# Side-chain replacements in a minibinder against a DUF5808 domain-containing protein

The target is a DUF5808 domain-containing protein from the Terrabacteria group.

Target sequence: MNRQLQRNLVLVAAGAAVTAALAKELHKPSKARTWTGRIFGLPYDFRRPTPEKIAREFWDPDSDAFFTPHTFGVGYGVNLARVTRELRRSR

Starting binder sequence: SKLMEKYADFAKRLPKEIVKLYAKKEEEGDDDTIYLILTEFDKLRNKFAKKMLDAVKNGEEDDDAVDAELDALEAELDALVEKLEAQ

Predicted starting complex, target first:
């Protein structure tokens, strides 16, 4: 599969997951909406994040996880602190 | 090694810029730009992580090549911050 086709399919799938997660919450009565959960096996969280939580998602030196649930959105983000630690070990 | 420390310093810069820009747009009540901050910095994070892994995988530790890539990433980050601040 060429890279352009793969990228386009990933973008369509990501948009579909966000739309499905939003629709799932909006289908609920308003007082039952938590704006968190799972869709297609992926975590989602649409609550308003704090800058500090976003910063920790990007760089969490106390975590062994390579991927953490996005603080806002669907799916997982990359923990650059863990990636950096791995690169230092692979030398 | 100084190469890995330069990459680490850039990786730490990303969340610092997010905190600063997010806080500013939050005070302005500009939720549309806040959503752009989240998506655009995620893209930049992924691009940076790929470049780090490619550099190690290929065994490239040429200081000139590394400095050029870091300069390009820093320029990209600076341009993104400027663009989003102007929103």
């Amino acid at each position: 599969m060429n890279r352009q086709l793969q990228r386009n399919l990933v973008l369509v799938a990501a948009g579909a997951a966000v739309t499905a997660a939003l629709a799932k919450e909006l289908h609920k009565p308003s007082k039952a909406r938590t704006w968190t959960g799972r869709i297609f096996g992926l975590p989602y969280d649409f609550r308003r994040p704090t800058p500090e939580k976003i910063a920790r998602e990007f760089w969490d030196p106390d975590s062994d996880a390579f991927f953490t649930p996005h603080t806002f959105g669907v799916g997982y983000g990359v923990n650059l602190a863990r990636v950096t630690r791995e690169l230092r070990r692979s030398r | 090694s100084k190469l890995m420390e330069k990459y680490a310093d850039f990786a730490k810069r990303l969340p610092k810029e997010i905190v600063k820009l997010y806080a500013k747009k939050e005070e302005e009540g500009d939720d549309d730009t806040i959503y752009l901050i989240l998506t655009e910095f995620d893209k930049l994070r992924n691009k940076f992580a790929k470049k780090m892994l490619d550099a190690v995988k290929n065994g490239e530790e040429d200081d000139d090549a590394v400095d050029a890539e870091l300069d390009a990433l820093e320029a990209e980050l600076d341009a993104l911050v400027e663009k989003l601040e102007a929103q």

All structures and binding outcomes below are computed predictions, and none has been measured.

## 1. P15->E

P15->E is predicted to be a large loss for binding. In the parent, P15 in the binder's first helix rests against target A55 and F58, whereas the variant has no reliable docked arrangement. A charged carboxylate is probably a poor match for this nonpolar patch.

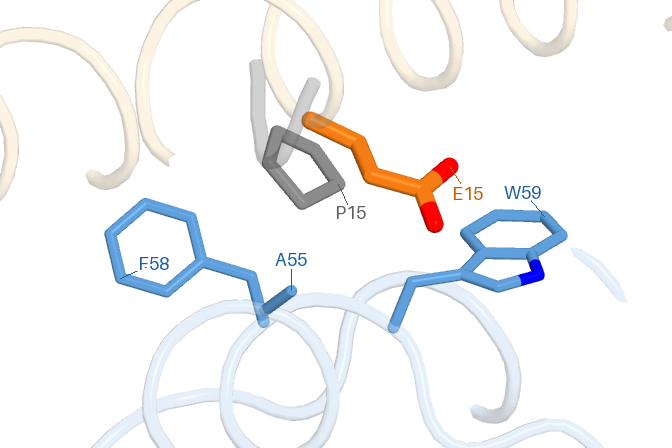
P15->E laid onto the parent's pose near target A55, F58 and W59, with the old side chain gray, the new one orange and target residues blue. These views use one predicted model apiece and draw its polar contacts as dashes; the description keeps to bonds found in a majority of the models.

## 2. P15->A

Given P15->A, the variant is expected to fall short of the parent in binding the target. Alanine only grazes target F58 and W59 and gives up proline's packing on A55, although binder Y22 gains contact with target I54. Both replacements at this position suggest that the patch needs the compact, nonpolar bulk of the proline ring.

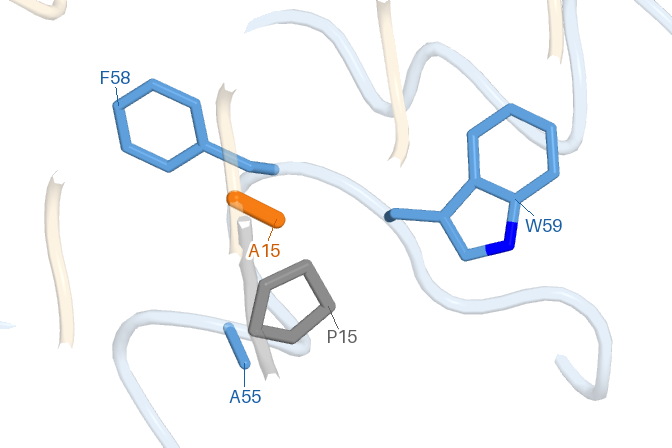
P15->A beside target A55, F58 and W59.

## 3. D42->T

Bearing D42->T, the binder is predicted to bind much less strongly. D42, in the second helix, lies at the edge of contact with target F58 and H70, and the variant cannot be placed with confidence. Such light contacts do not explain so large an effect, though β-branched threonine may suit the helix poorly.

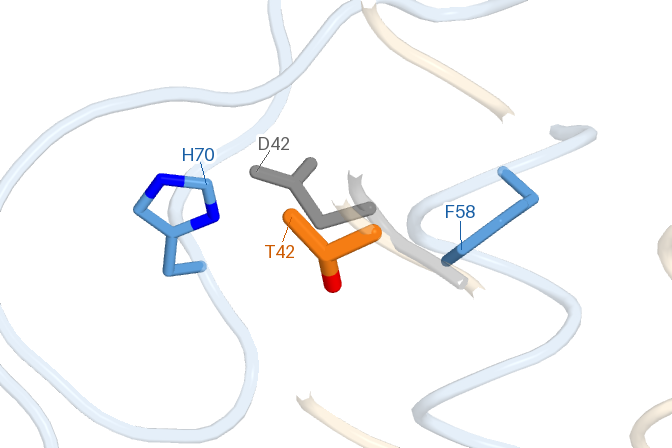
D42->T beside target F58 and H70.

## 4. A11->L

The binder bearing A11->L underperforms the parent by a wide margin in predicted binding. A11, in the first helix, fits against target W59 and L80, and no dependable complex emerges with leucine. The site is hydrophobic but probably has room for little more than a methyl group.

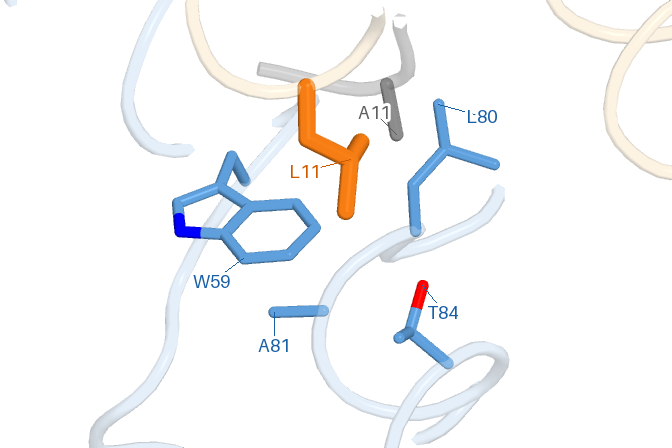
A11->L laid onto the parent's pose near target W59, L80, A81 and T84.

## 5. R45->K

Judged against the parent, R45->K confers greatly diminished predicted binding. From the second helix, R45 forms a salt bridge with target E57, hydrogen-bonds to the V78 backbone and lies against F58, G77, V78 and L80. With lysine, the docking becomes uncertain. Positive charge alone thus appears insufficient, perhaps because only arginine's flat guanidinium group can make these polar and packing contacts together.

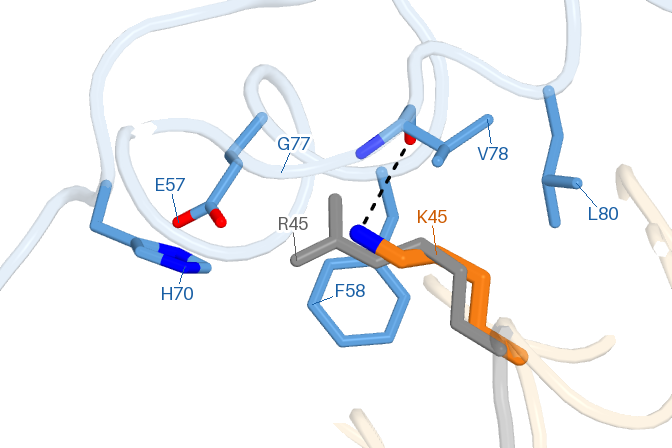
R45->K among target E57, F58, H70, G77, V78 and L80.

## 6. K12->R

Predicted binding by the K12->R variant trails that of the parent. Arginine keeps this first-helix position's contact with target W59 but brings its positive charge close to target R88. Binder P15 also loses its packing on target F58, while binder E61 gains packing on target R91. Repulsion and a poorer fit around W59 may both contribute.

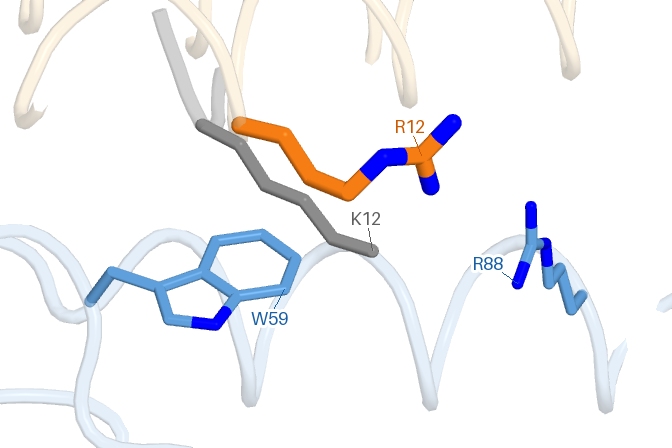
K12->R near target W59 and R88.

## 7. L14->Y

L14->Y is a predicted loss for binding. L14, in the first helix, contacts target F58. Tyrosine reaches both F58 and I54, but the binder adopts a different pose, suggesting that the larger ring is accommodated at the expense of the original fit.

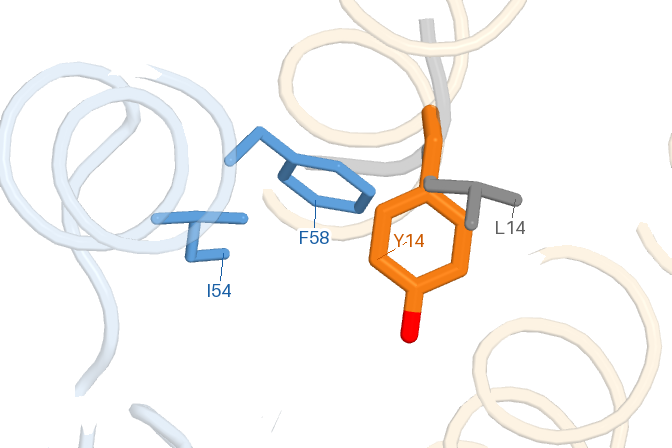
L14->Y near target I54 and F58, with the parent laid onto the new pose.

## 8. K12->Y

Given K12->Y, the variant is expected to fall far short of the parent in binding. Lysine lies against target W59, whereas the tyrosine variant has no well-defined binding mode. As arginine also fares worse, this position may need a slender, flexible chain beside the tryptophan.

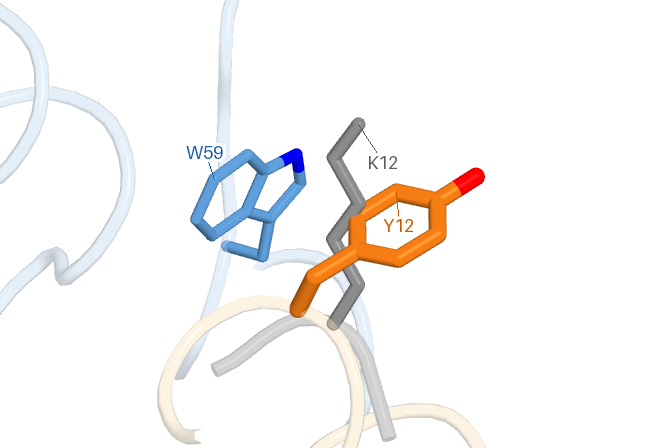
K12->Y beside target W59.

## 9. I34->F

Bearing I34->F, the binder is predicted to bind less strongly. I34, in the second helix, only brushes target R48, while phenylalanine packs against P49 and F72. Binder Y22 trades its packing on P49 for a hydrogen bond to R48, and binder E26 loses its salt bridge to R48. The new ring seems to disturb more useful contacts than it supplies.

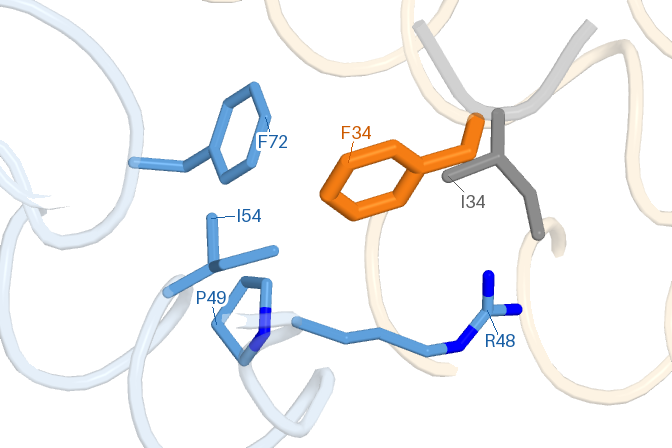
I34->F near target R48, P49, I54 and F72.

## 10. E5->W

The binder bearing E5->W underperforms the parent in predicted binding. E5, early in the first helix, forms a salt bridge with target R88, but tryptophan finds no lasting partner. Binder F48 also loses contact with target L80, while binder Y22 gains target I54. Giving up a charge pair for an unused aromatic ring plausibly contributes to the decline.

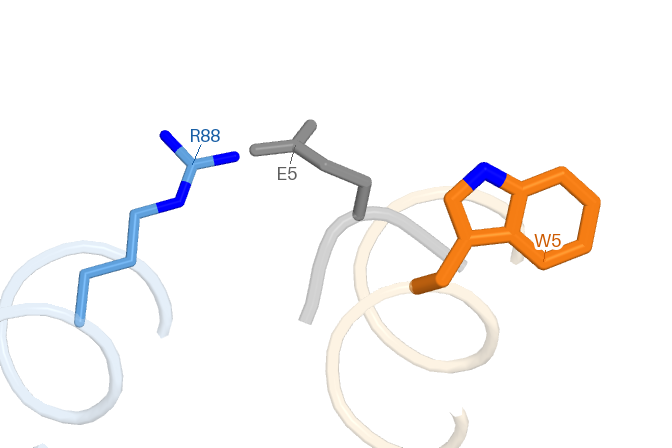
E5->W near target R88.

## 11. A8->W

Judged against the parent, A8->W confers sharply diminished predicted binding. A8, in the first helix, makes only glancing contact with target T84 and R88, and the variant fails to dock convincingly. The gap beside alanine is probably far too small for an indole ring.

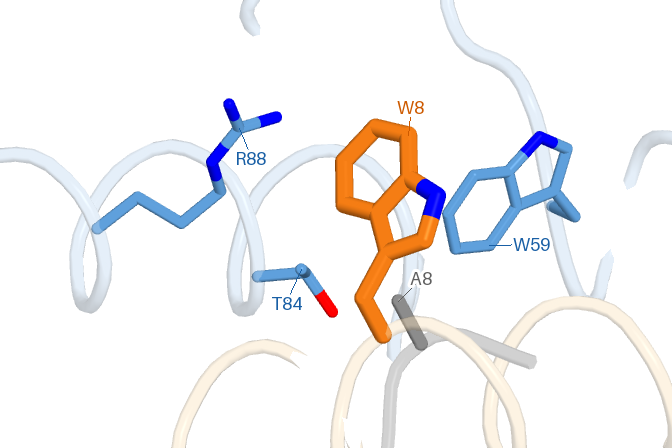
A8->W near target W59, T84 and R88.

## 12. V19->I

Predicted binding by the V19->I variant trails that of the parent. Isoleucine retains this first-helix position's packing on target P51 and also reaches A55. Binder Y22 gains target I54, but binder P15 loses target F58. Even one extra carbon may be enough to unseat the proline a turn away.

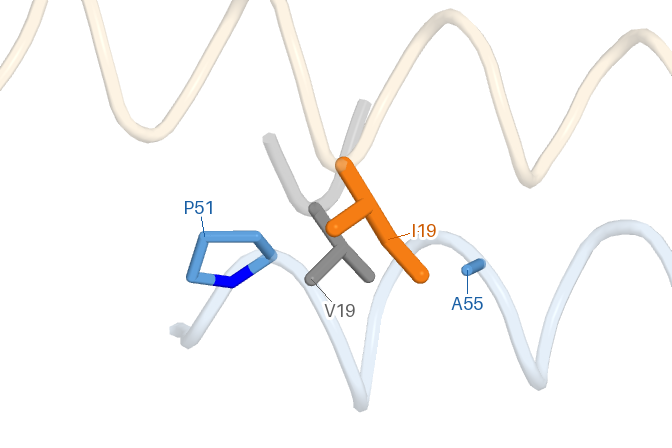
V19->I beside target P51 and A55.

## 13. E27->A

E27->A is predicted to be a gain for binding, and this variant becomes the parent. Neither residue at this first-helix position contacts the target consistently, so the interface offers no direct explanation. Alanine favors helices and removes a charge from a strongly acidic stretch of the binder, which may stabilize the fold.

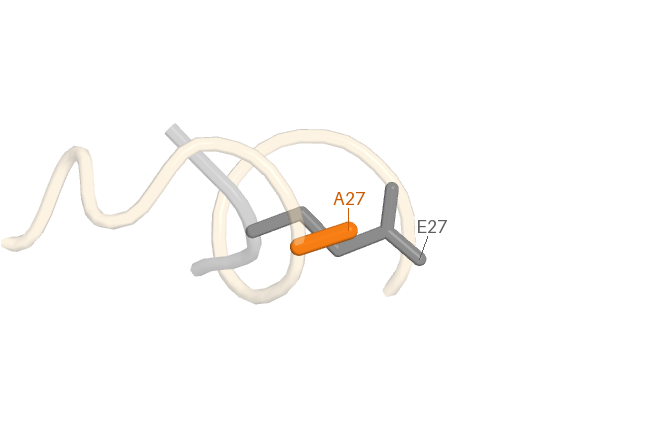
E27->A, with no target residue close enough to be drawn.

## 14. E60->P

Given E60->P, the variant is expected to surpass the parent in binding, and it becomes the new parent, retaining A27. E60, in the loop after the second helix, has no persistent target contact, and proline only skims target R91. Elsewhere, binder M4, Y7 and A49 gain packing on target R91, L87 and V78, respectively, while binder M52 loses target L87. Proline may stiffen the loop and settle this end of the binder against the target.

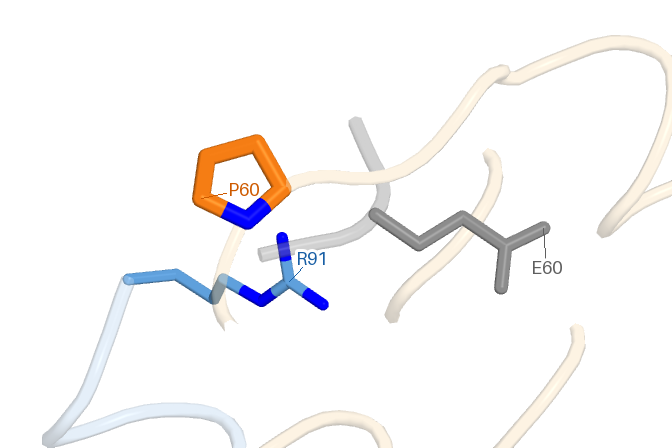
E60->P near target R91, with the previous parent laid onto the new pose.

## 15. L38->A

Bearing L38->A, the binder is predicted to bind less strongly than the parent. L38, in the second helix, spans target I54 and F72, whereas alanine reaches only I54. Binder Y22 and Y35 pick up nearby contacts, but binder M4 and L53 lose target R88 and V83, respectively. The short side chain probably leaves a hydrophobic gap that these adjustments cannot offset.

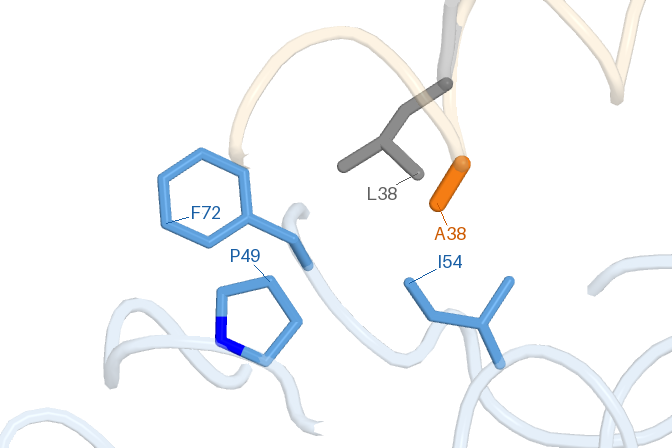
L38->A near target P49, I54 and F72.

## 16. V56->I

The binder bearing V56->I performs about like the parent in predicted binding, and the replacement is not carried forward. Both side chains lie against target E86 and L87 from the end of the second helix, although binder M52 loses contact with target T84. This site appears to tolerate the extra carbon without benefiting from it.

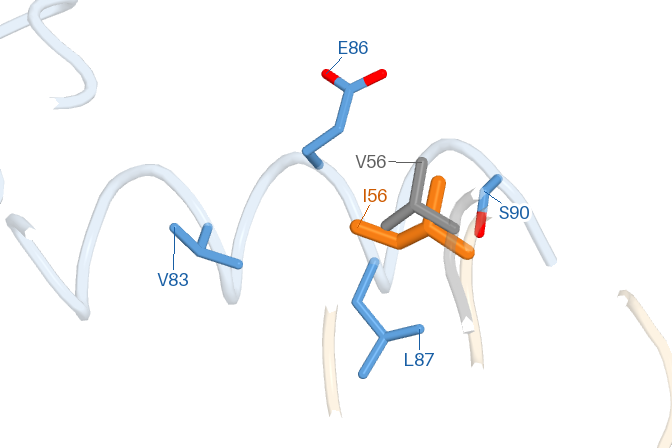
V56->I near target V83, E86, L87 and S90.

## 17. A11->M

Judged against the parent, A11->M confers much weaker predicted binding. Alanine fits closely against target W59 and L80, while methionine, like leucine, yields no trustworthy pose. That a flexible chain fares as poorly as a branched one points to size as the limit.

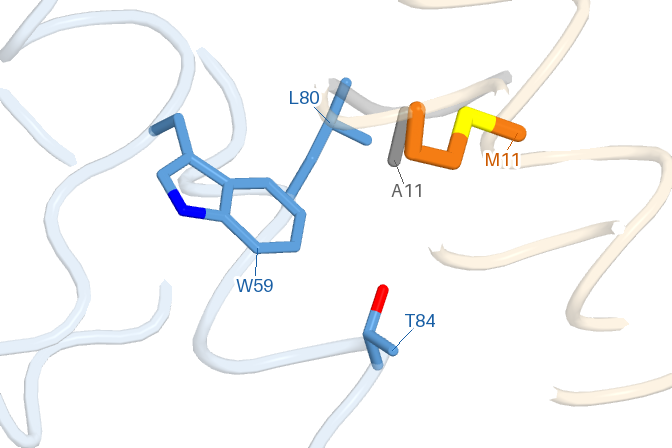
A11->M near target W59, L80 and T84.

## The final design and the target's preferences

The best design carries E27->A/E60->P. It has a confidently modelled interface and is predicted to bind far better than the starting binder.

Final binder sequence: SKLMEKYADFAKRLPKEIVKLYAKKEAEGDDDTIYLILTEFDKLRNKFAKKMLDAVKNGPEDDDAVDAELDALEAELDALVEKLEAQ

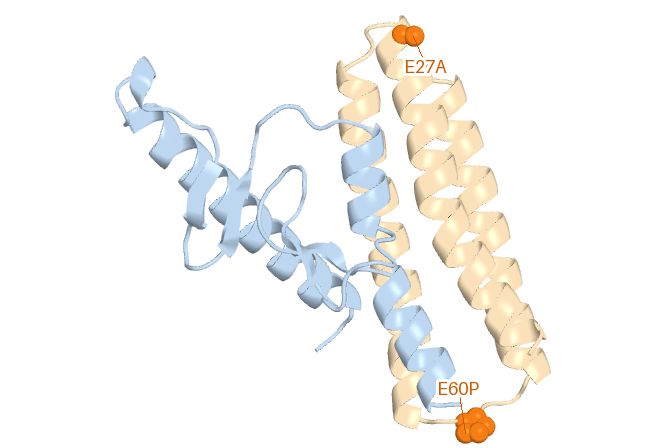
The final complex, with the target pale blue, the binder pale orange and the side chains changed by E27->A/E60->P as orange spheres.

The predictions favor a closely fitted nonpolar face over target P51, I54, A55, F58, W59, F72 and L80. On the binder, this means small alanines at 8 and 11, proline at 15, leucines at 14 and 38, and valine at 19. Binder I18, F41 and F48 extend this face, and M4, Y7, M52, L53 and V56 cover the target helix around V83 and L87, but of these only V56 is tested, and it tolerates isoleucine.

Among polar residues, the predictions favor binder R45 against target E57 and the V78 backbone, K12 along target W59, and D42, which hydrogen-bonds to target H70 in the final model. Binder E26 and D31 pair with target R48, and binder Y22 hydrogen-bonds to the target P49 backbone. Glutamate is preferred to tryptophan at binder position 5, although its salt bridge to target R88 is not evident in the final model.

The changes to avoid, on these predictions, are added bulk at binder positions 8, 11, 12, 14, 19 and 34, reduced bulk at 15 and 38, negative charge at 15, and lysine in place of R45. The favored changes lie outside the tightly packed center: alanine at helical position 27 and proline at loop position 60, each replacing a glutamate that has no stable contact with the target.